# Nanobody recognition of a ferredoxin

The target is ferredoxin from *Teredinibacter turnerae*.

Target sequence: MAKAQLTFKDIDLTLTVPVGVRVIEISDKLGSGIIYGCREGDCGTCLMKVDEGWSNLSTISVVEDKILRENSAGKHHRLACQAQVLGDVTVSPA

Starting nanobody, numbered sequentially along the chain: QVQLVESGGGLVQPGGSLRLSCAASGFTSDDVTMGWFRQDPGKEREFVAALLIGLGAEAYADSVKGRFTISRDNAKNTLYLQMNNPKPEDTAVYYCARQGGGGRRLTEESFKYWGQGTQVTVSS

Co-folded model of the target and the binder:
């Protein structure tokens, strides 16, 4: 029902996506530079930079927060396999 | 046995509207990307719009954003391109396309199945 704009800066592509979709679901179909290993938030391979719209992603869970810290993630980084799109957001590979 | 059959092309005035249809058969509807490309004589096919059917995500070329809308009727397995406010630059043969297994990116090379094309002419 509700839609938002998701932009992949590395491939210069903006999509209109359903609110609630995980970023990795879209990225995987497009062959963006955001890669993944587990898809469960157990590893840091799907680390992405949030270039714009930080507050438009789902809340960071305890599990995601742990993985971000273990991988020394930067200030505006999320795991693509965990982050759900709630509003307009721009992302790129970390 | 896969088949894509386009219809709805024709002549349209600038500022009018036209809806293209693409009836698809022999495909599953999940985890597939379908889209529209267009081609002027003497040029390469260019991307117009795509729909990630399983995910419901839509992508558009910059030249058509805000004017064209891609959609699908799941019951009829038909992909649509609604062309609003067409410009003479939109004159082209429009092709419906579908990715095969493993296809990625929204480039011509990633789409395996193609329709016959339907001519759209926007009068000047």
């Amino acid at each position: 029902m509700a839609k938002a704009q998701l932009t992949f800066k590395d491939i210069d592509l903006t999509l209109t996506v359903p609110v609630g979709v995980r970023v990795i679901e879209i990225s995987d179909k497009l062959g963006s530079g955001i890669i993944y290993g587990c898809r469960e938030g157990d590893c840091g391979t799907c680390l992405m930079k949030v270039d714009e719209g930080w507050s438009n992603l789902s809340t960071i869970s305890v599990v995601e927060d742990k993985i971000l810290r273990e991988n020394s993630a930067g200030k505006h980084h999320r795991l693509a396999c965990q982050a759900q799109v709630l509003g307009d957001v721009t992302v790129s590979p970390a | 046995q896969v088949q894509l059959v386009e219809s709805g092309g024709g002549l349209v005035q600038p500022g009018g509207s036209l809806r293209l249809s693409c009836a698809a058969s022999g495909f599953t509807s999940d985890d597939v990307t379908m889209g529209w490309f267009r081609q002027d004589p003497g040029k390469e096919r260019e991307f117009v719009a795509a729909l990630l059917i399983g995910l419901g995500a839509e992508a558009y070329a910059d030249s058509v954003k805000g004017r064209f809308t891609i959609s699908r009727d799941n019951a009829k397995n038909t992909l649509y391109l609604q062309m609003n406010n067409p410009k003479p630059e939109d004159t082209a043969v429009y092709y419906c396309a579908r990715q095969g297994g493993g296809g990625r990116r929204l480039t011509e090379e990633s789409f395996k199945y193609w329709g016959q094309g339907t001519q759209v002419t926007v009068s000047s």

All structures and outcomes here are computed rather than measured, and real binding may differ.

## 1. Mutant L55->Y/G56->V/R104->N

Set against the starting design, the first reference, this mutant is predicted to bind far less well. In binder CDR2, L55 rests on the target's helical E25 and I26, whereas tyrosine finds no lasting partner. V56 trades a backbone hydrogen bond to target K3 for contact with P18. In CDR3, the short, neutral N104 cannot reproduce arginine's salt bridge to target D28.

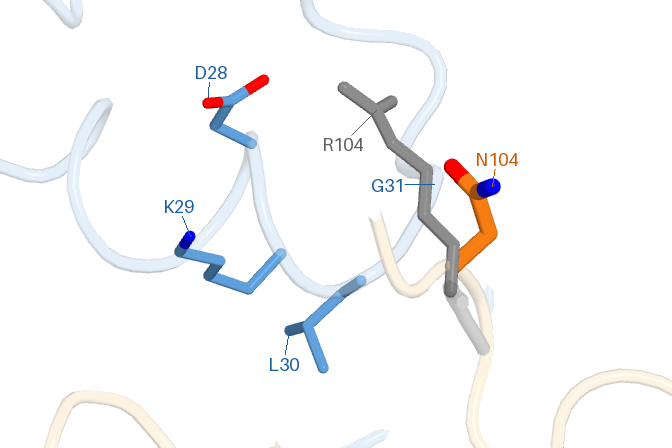
R104->N near target D28, K29, L30 and G31, with the old side chain gray, the new one orange and target residues blue. The close-ups each come from a single predicted structure, whose polar contacts are dashed; the text follows the consensus of the predictions, so the two can differ.

## 2. Mutant D31->Y/G56->R/E58->R

Per the model, these changes probably impair recognition severely. The mutant cannot be placed reliably, so its contacts are unknown. In the reference, binder D31 in CDR1 pairs with target K29, and binder E58 with target K3. Removing both acids and adding arginines near K3 plausibly turns attraction into repulsion.

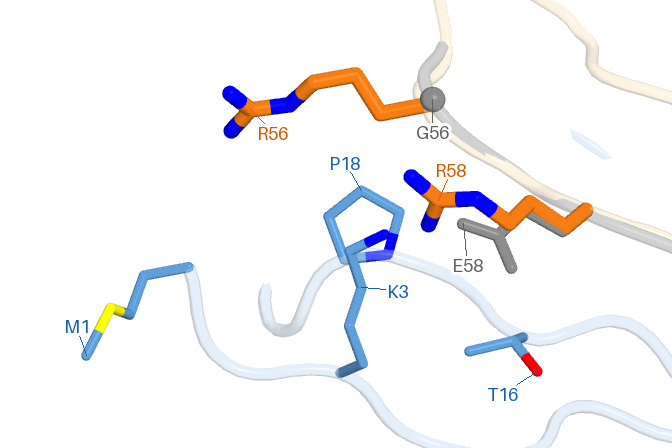
E58->R and G56->R, laid onto the reference pose, near target K3, T16 and P18.

## 3. Mutant L52->Q/L55->I/G56->Y/L106->V

This combination is predicted to be strongly unfavorable for binding. Binder L52 spans target L15, I26 and K29, but the polar glutamine keeps only K29. I55 loses target E25, V106 loses target L13, and Y56 gives up the hydrogen bond to target K3. The leucines seem to supply nonpolar reach that their replacements lack.

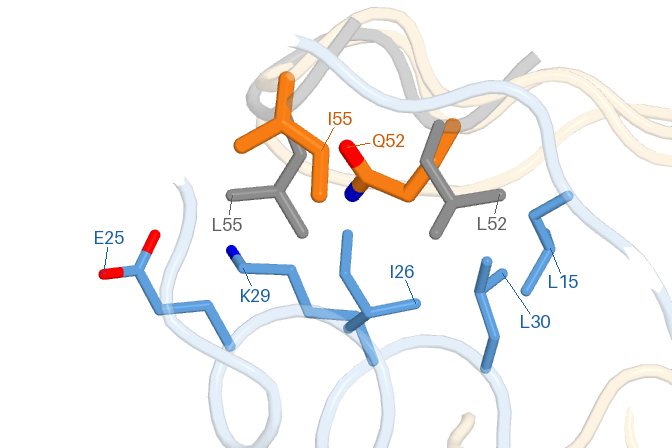
L55->I and L52->Q near target L15, E25, I26, K29 and L30.

## 4. Mutant G56->W/E58->T/R104->D/R105->Y

Modelled binding is far inferior to the reference, and no dependable pose emerges. D104 puts an acid where arginine paired with target D28, while T58 removes the charge that met target K3. The hydrogen bonds from binder G56 to target K3, and from binder R105 to the backbone of target L30 and G31, may also suffer.

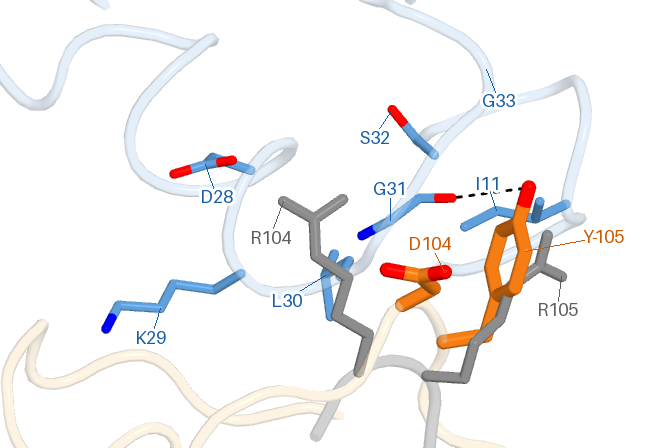
R105->Y and R104->D near target I11, D28, K29, L30 and G31.

## 5. Mutant D31->L/L52->I/E58->R/G103->H

The model suggests greatly weakened recognition and leaves the binding geometry uncertain. The binder again loses the acids facing target K29 and K3, a plausible cause. Isoleucine also branches closer to the backbone than the original L52, and H103 adds bulk where glycine only grazed target K29.

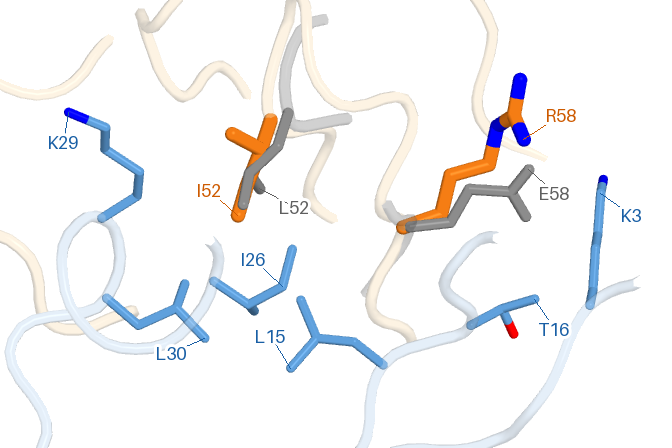
L52->I and E58->R near target K3, L15, T16, I26, K29 and L30.

## 6. Mutant G56->E/A57->V/E58->S

These changes are expected to be highly unfavorable, with no trustworthy placement on the target. In the reference, this CDR2 segment lies along a target strand: binder A57 touches V17, and binder E58 bonds backbone to backbone with T16. Larger residues at 56 and 57 may disturb that fit, and moving the acid to 56 does not rescue the mutant.

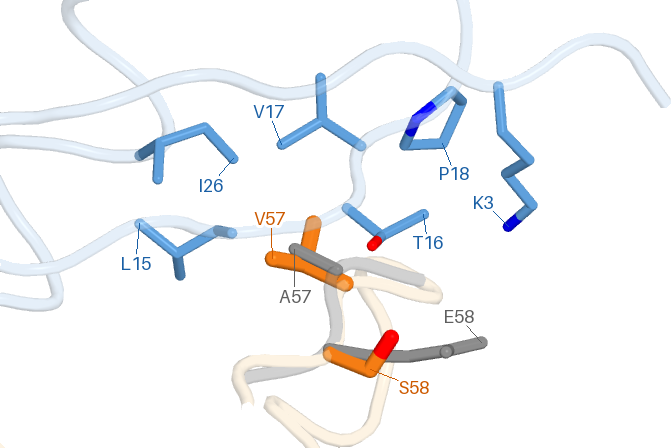
A57->V and E58->S near target K3, L15, T16, V17 and P18.

## 7. Mutant L52->F/R104->I/L106->I

Compared with the reference, predicted binding is much poorer, and the pose is unresolved. I104 has no charge to offer target D28. F52 and I106 remain hydrophobic but differ in shape from the leucines that fit against target L15 and I26, and L13 and L30, respectively. Which change matters most is unclear.

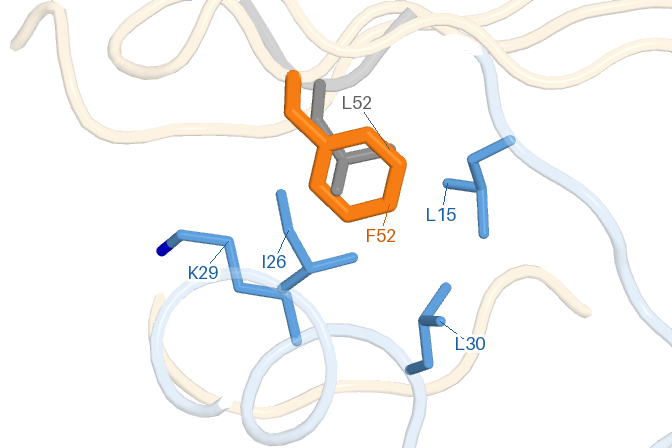
L52->F near target L15, I26, K29 and L30.

## 8. Mutant D31->R/L52->D/A59->G/L106->Q

Recognition probably deteriorates sharply, according to the model, which settles on no reliable complex. Binder D52 and Q106 bring polar groups to sites facing target leucines, where burial would be costly. G59 removes the methyl group that touched target L15, and R31 replaces the partner of target K29 with a like charge.

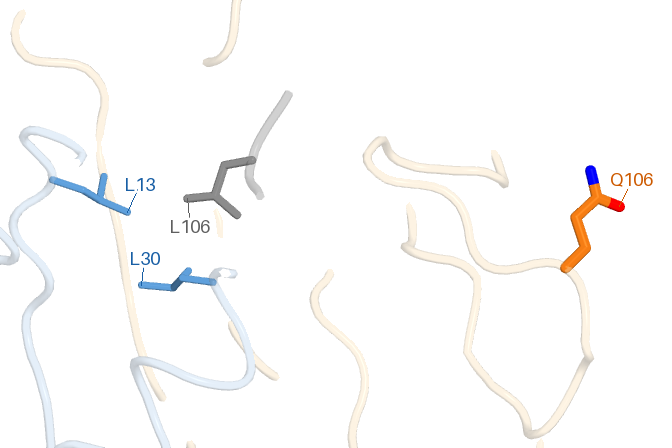
L106->Q, laid onto the reference pose, near target L13 and L30.

## 9. Mutant D31->M/E58->Q/R104->Q

This set is unfavorable for predicted binding. Binder Q58 keeps the backbone pairing with target T16, and M31 and Q104 form backbone hydrogen bonds with target K29. The salt bridges to target K29, K3 and D28 are gone, however, suggesting that neutral hydrogen bonds do not make up for the charge pairs.

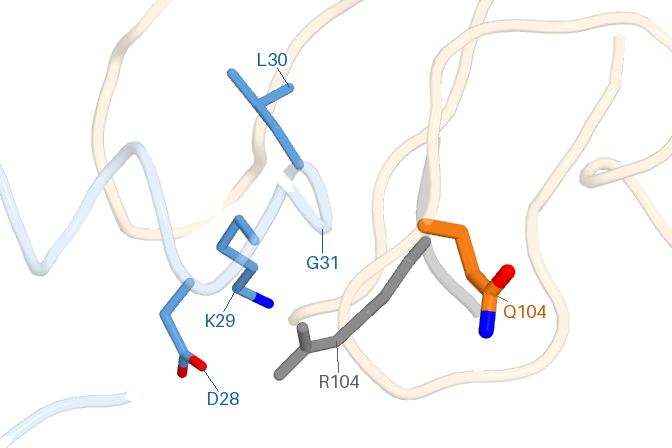
R104->Q near target D28, K29, L30 and G31.

## 10. Mutant L52->Y/R104->Y/L106->V

The mutant's computed binding falls far below the reference, without a credible pose to inspect. Y104 cannot form a salt bridge with target D28. Y52 may be too large or polar for the site by target L15 and I26, and V106 failed to reach target L13 in mutant 3.

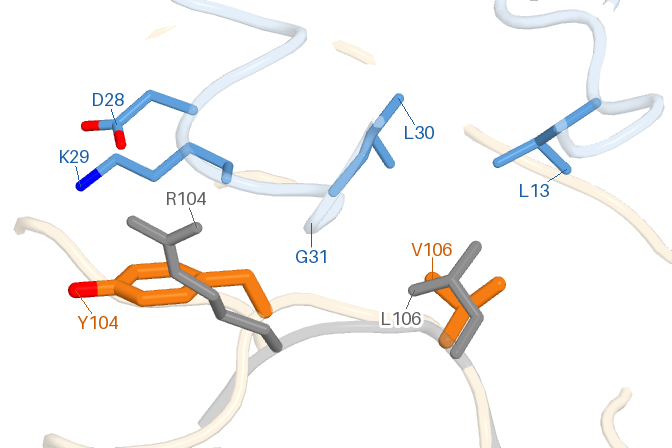
R104->Y and L106->V near target L13, D28, K29, L30 and G31.

## 11. Mutant L55->H/R105->I/L106->W

Per the model, recognition is probably much impaired, and the mutant's position is uncertain. Rigid rings replace the binder leucines that lay against target E25 and I26 and against L13 and L30, so poor fit is plausible. The branched I105 might also constrain the backbone where R105 bonded to target L30.

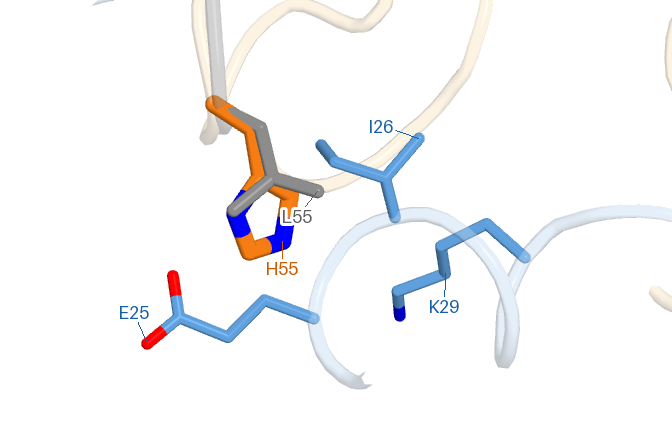
L55->H near target E25, I26 and K29.

## 12. Mutant G100->T/G103->A/R105->G/S110->K

These CDR3 changes are predicted to favor binding, and all are carried into a new reference. Binder G105 pairs with the backbone of target K29, replacing arginine's bonds to L30 and G31. A103 still only brushes target K29, while T100 and K110 make no persistent contact. The loop may sit more comfortably, but the contacts alone do not explain the gain.

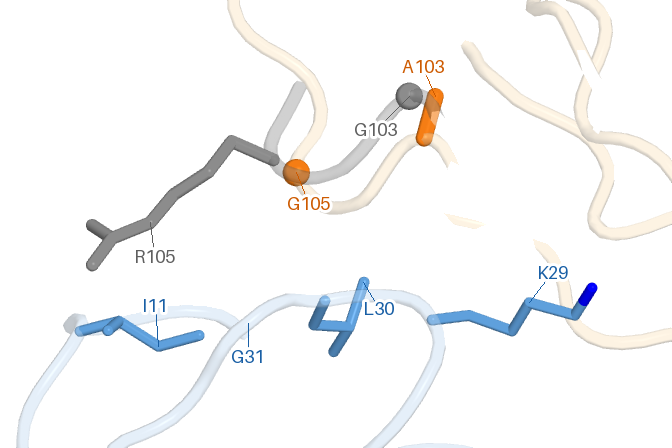
R105->G and G103->A near target I11, K29, L30 and G31.

## 13. Mutant D31->G/A59->V/R104->M/G105->H

Against the new reference, modelled binding is inferior. Binder G31 and H105 lose their predecessors' hydrogen bonds to target K29. M104 gains one there but forfeits the salt bridge to target D28. Although V59 reaches target L13 as well as L15, binder L52 leaves L15 and I26 and binder L106 leaves L13, suggesting a less well seated interface.

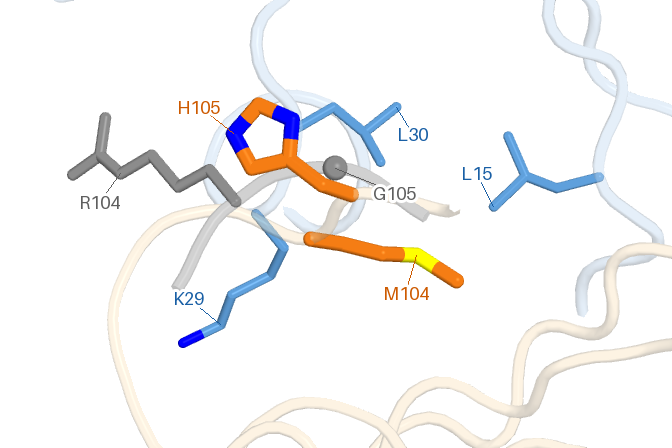
R104->M and G105->H near target L15, K29 and L30, with the reference laid onto the mutant's pose.

## 14. Mutant T33->I/G101->P/G102->S

The model indicates that this trio probably enhances recognition, and it becomes the reference. In CDR1, I33 lies against target K29, which threonine did not steadily reach; lysine's hydrocarbon stem suits a nonpolar neighbor. Binder R104 now also meets K29, despite their like charges. P101 skims K29 and S102 has no stable contact, though replacing these glycines may stiffen CDR3. No single change can be credited.

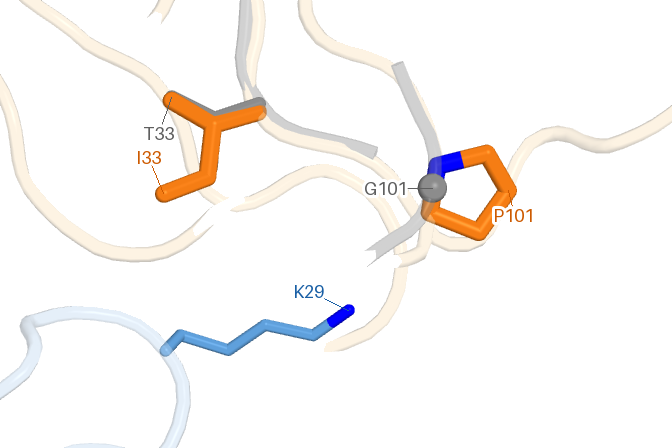
T33->I and G101->P near target K29.

## 15. Mutant D31->S/G56->D/R104->Y/G105->A

This combination is expected to be very unfavorable for binding. Binder D56 gains a salt bridge and a hydrogen bond with target K3, which G56 now barely reaches. However, S31 and A105 lose the bonds to target K29, and binder I33 slips off it. Y104 exchanges the salt bridge with target D28 for a backbone bond to target G31. The losses around the helix apparently dominate.

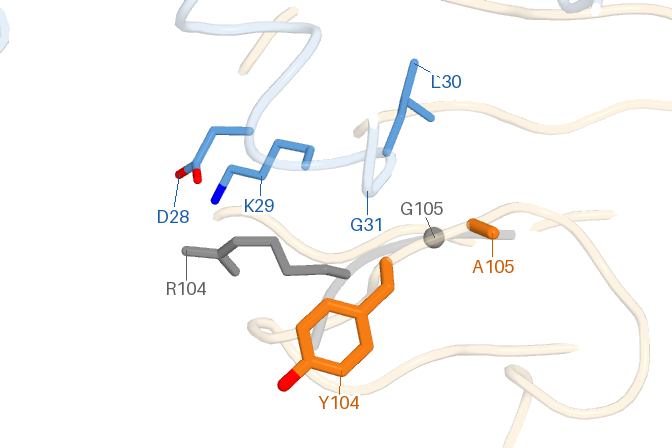
R104->Y and G105->A near target D28, K29, L30 and G31.

## 16. Mutant D31->G/G56->D/A103->F

Predicted binding is weaker than that of the reference. Binder D56 again pairs with target K3, but binder G31 gives up the salt bridge and hydrogen bond to target K29, and F103 finds no steady partner. The drop is smaller than in mutant 15, consistent with the value of retaining R104 and G105.

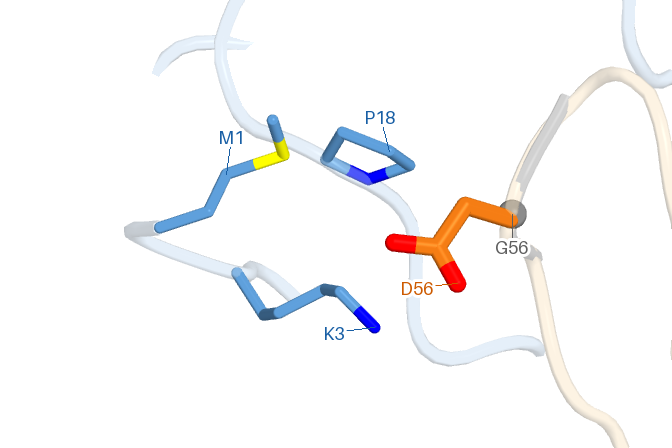
G56->D near target M1, K3 and P18.

## 17. Mutant I33->F/L52->F/A103->F

These phenylalanines probably impair recognition, per the model. Binder F33 extends beyond target K29 to L15 and L30, while F52 loses L15 and F103 remains peripheral. Binder L55 also parts from target I26, and A57 from V17. The rings may take up enough room to push CDR2 out of place.

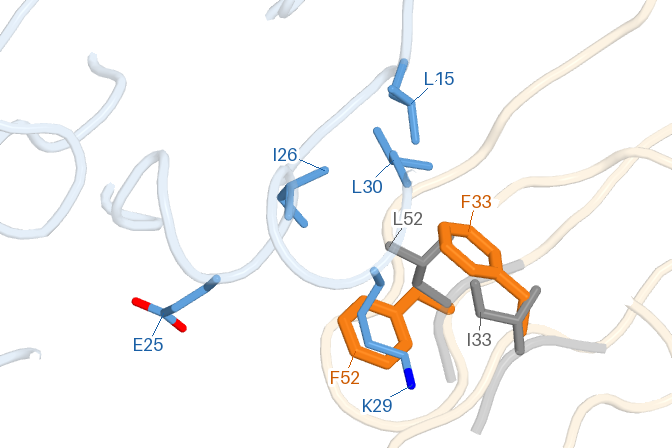
L52->F and I33->F near target L15, E25, I26, K29 and L30.

## 18. Mutant L55->V/P101->Q/R104->H/L106->M

This set is computed to be unfavorable for binding. Binder M106 preserves contact with target L13 and L30, but the shorter V55 loses target E25, and Q101 has no lasting contact. H104 keeps a hydrogen bond to the backbone of target D28 without the salt bridge, as expected of a shorter, mostly neutral side chain.

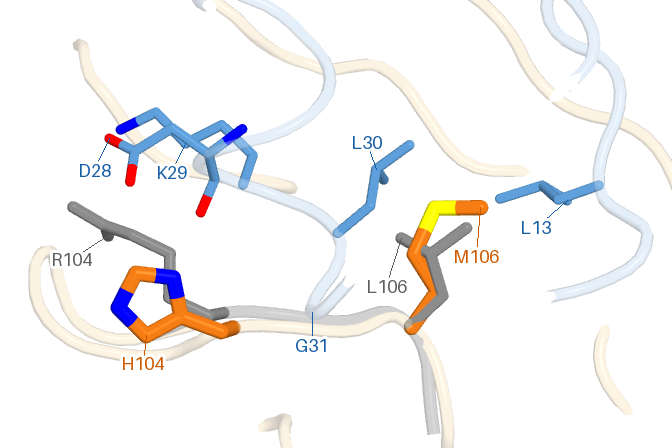
R104->H and L106->M near target L13, D28, K29, L30 and G31.

## What the target wants from a binder

The best design is mutant 14, which combines T33->I/G101->P/G102->S with the earlier G100->T/G103->A/R105->G/S110->K. It is predicted to bind far better than the start, with a confidently modelled interface.

Final sequence: QVQLVESGGGLVQPGGSLRLSCAASGFTSDDVIMGWFRQDPGKEREFVAALLIGLGAEAYADSVKGRFTISRDNAKNTLYLQMNNPKPEDTAVYYCARQTPSARGLTEEKFKYWGQGTQVTVSS

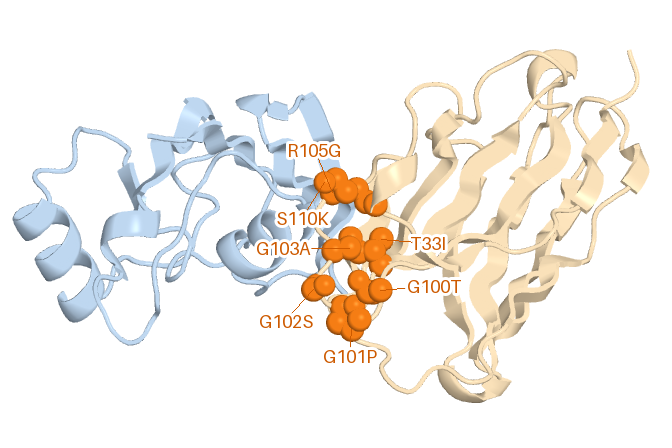
The final complex, with the target pale blue, the binder pale orange and side chains that differ from the start as orange spheres.

The predictions favor a nonpolar center surrounded by matched charges. Binder leucines at 52, 55 and 106 cover target L13, L15, I26 and L30, while alanines at 57 and 59 lie against target V17 and L15. Binder D31 pairs with target K29, E58 with K3, and R104 with D28. Backbone bonds join binder E58 to target T16 and binder G105 to target K29, whose side chain also supports binder I33.

The predictions discourage neutralizing or reversing those charges, putting polar or aromatic residues in place of the leucines, and enlarging G56. The gains came from leaving the leucines and charge pairs in place while reworking position 33 and the glycine-rich CDR3. Because every mutant carries several changes, these preferences are inferred from combinations rather than established for single residues.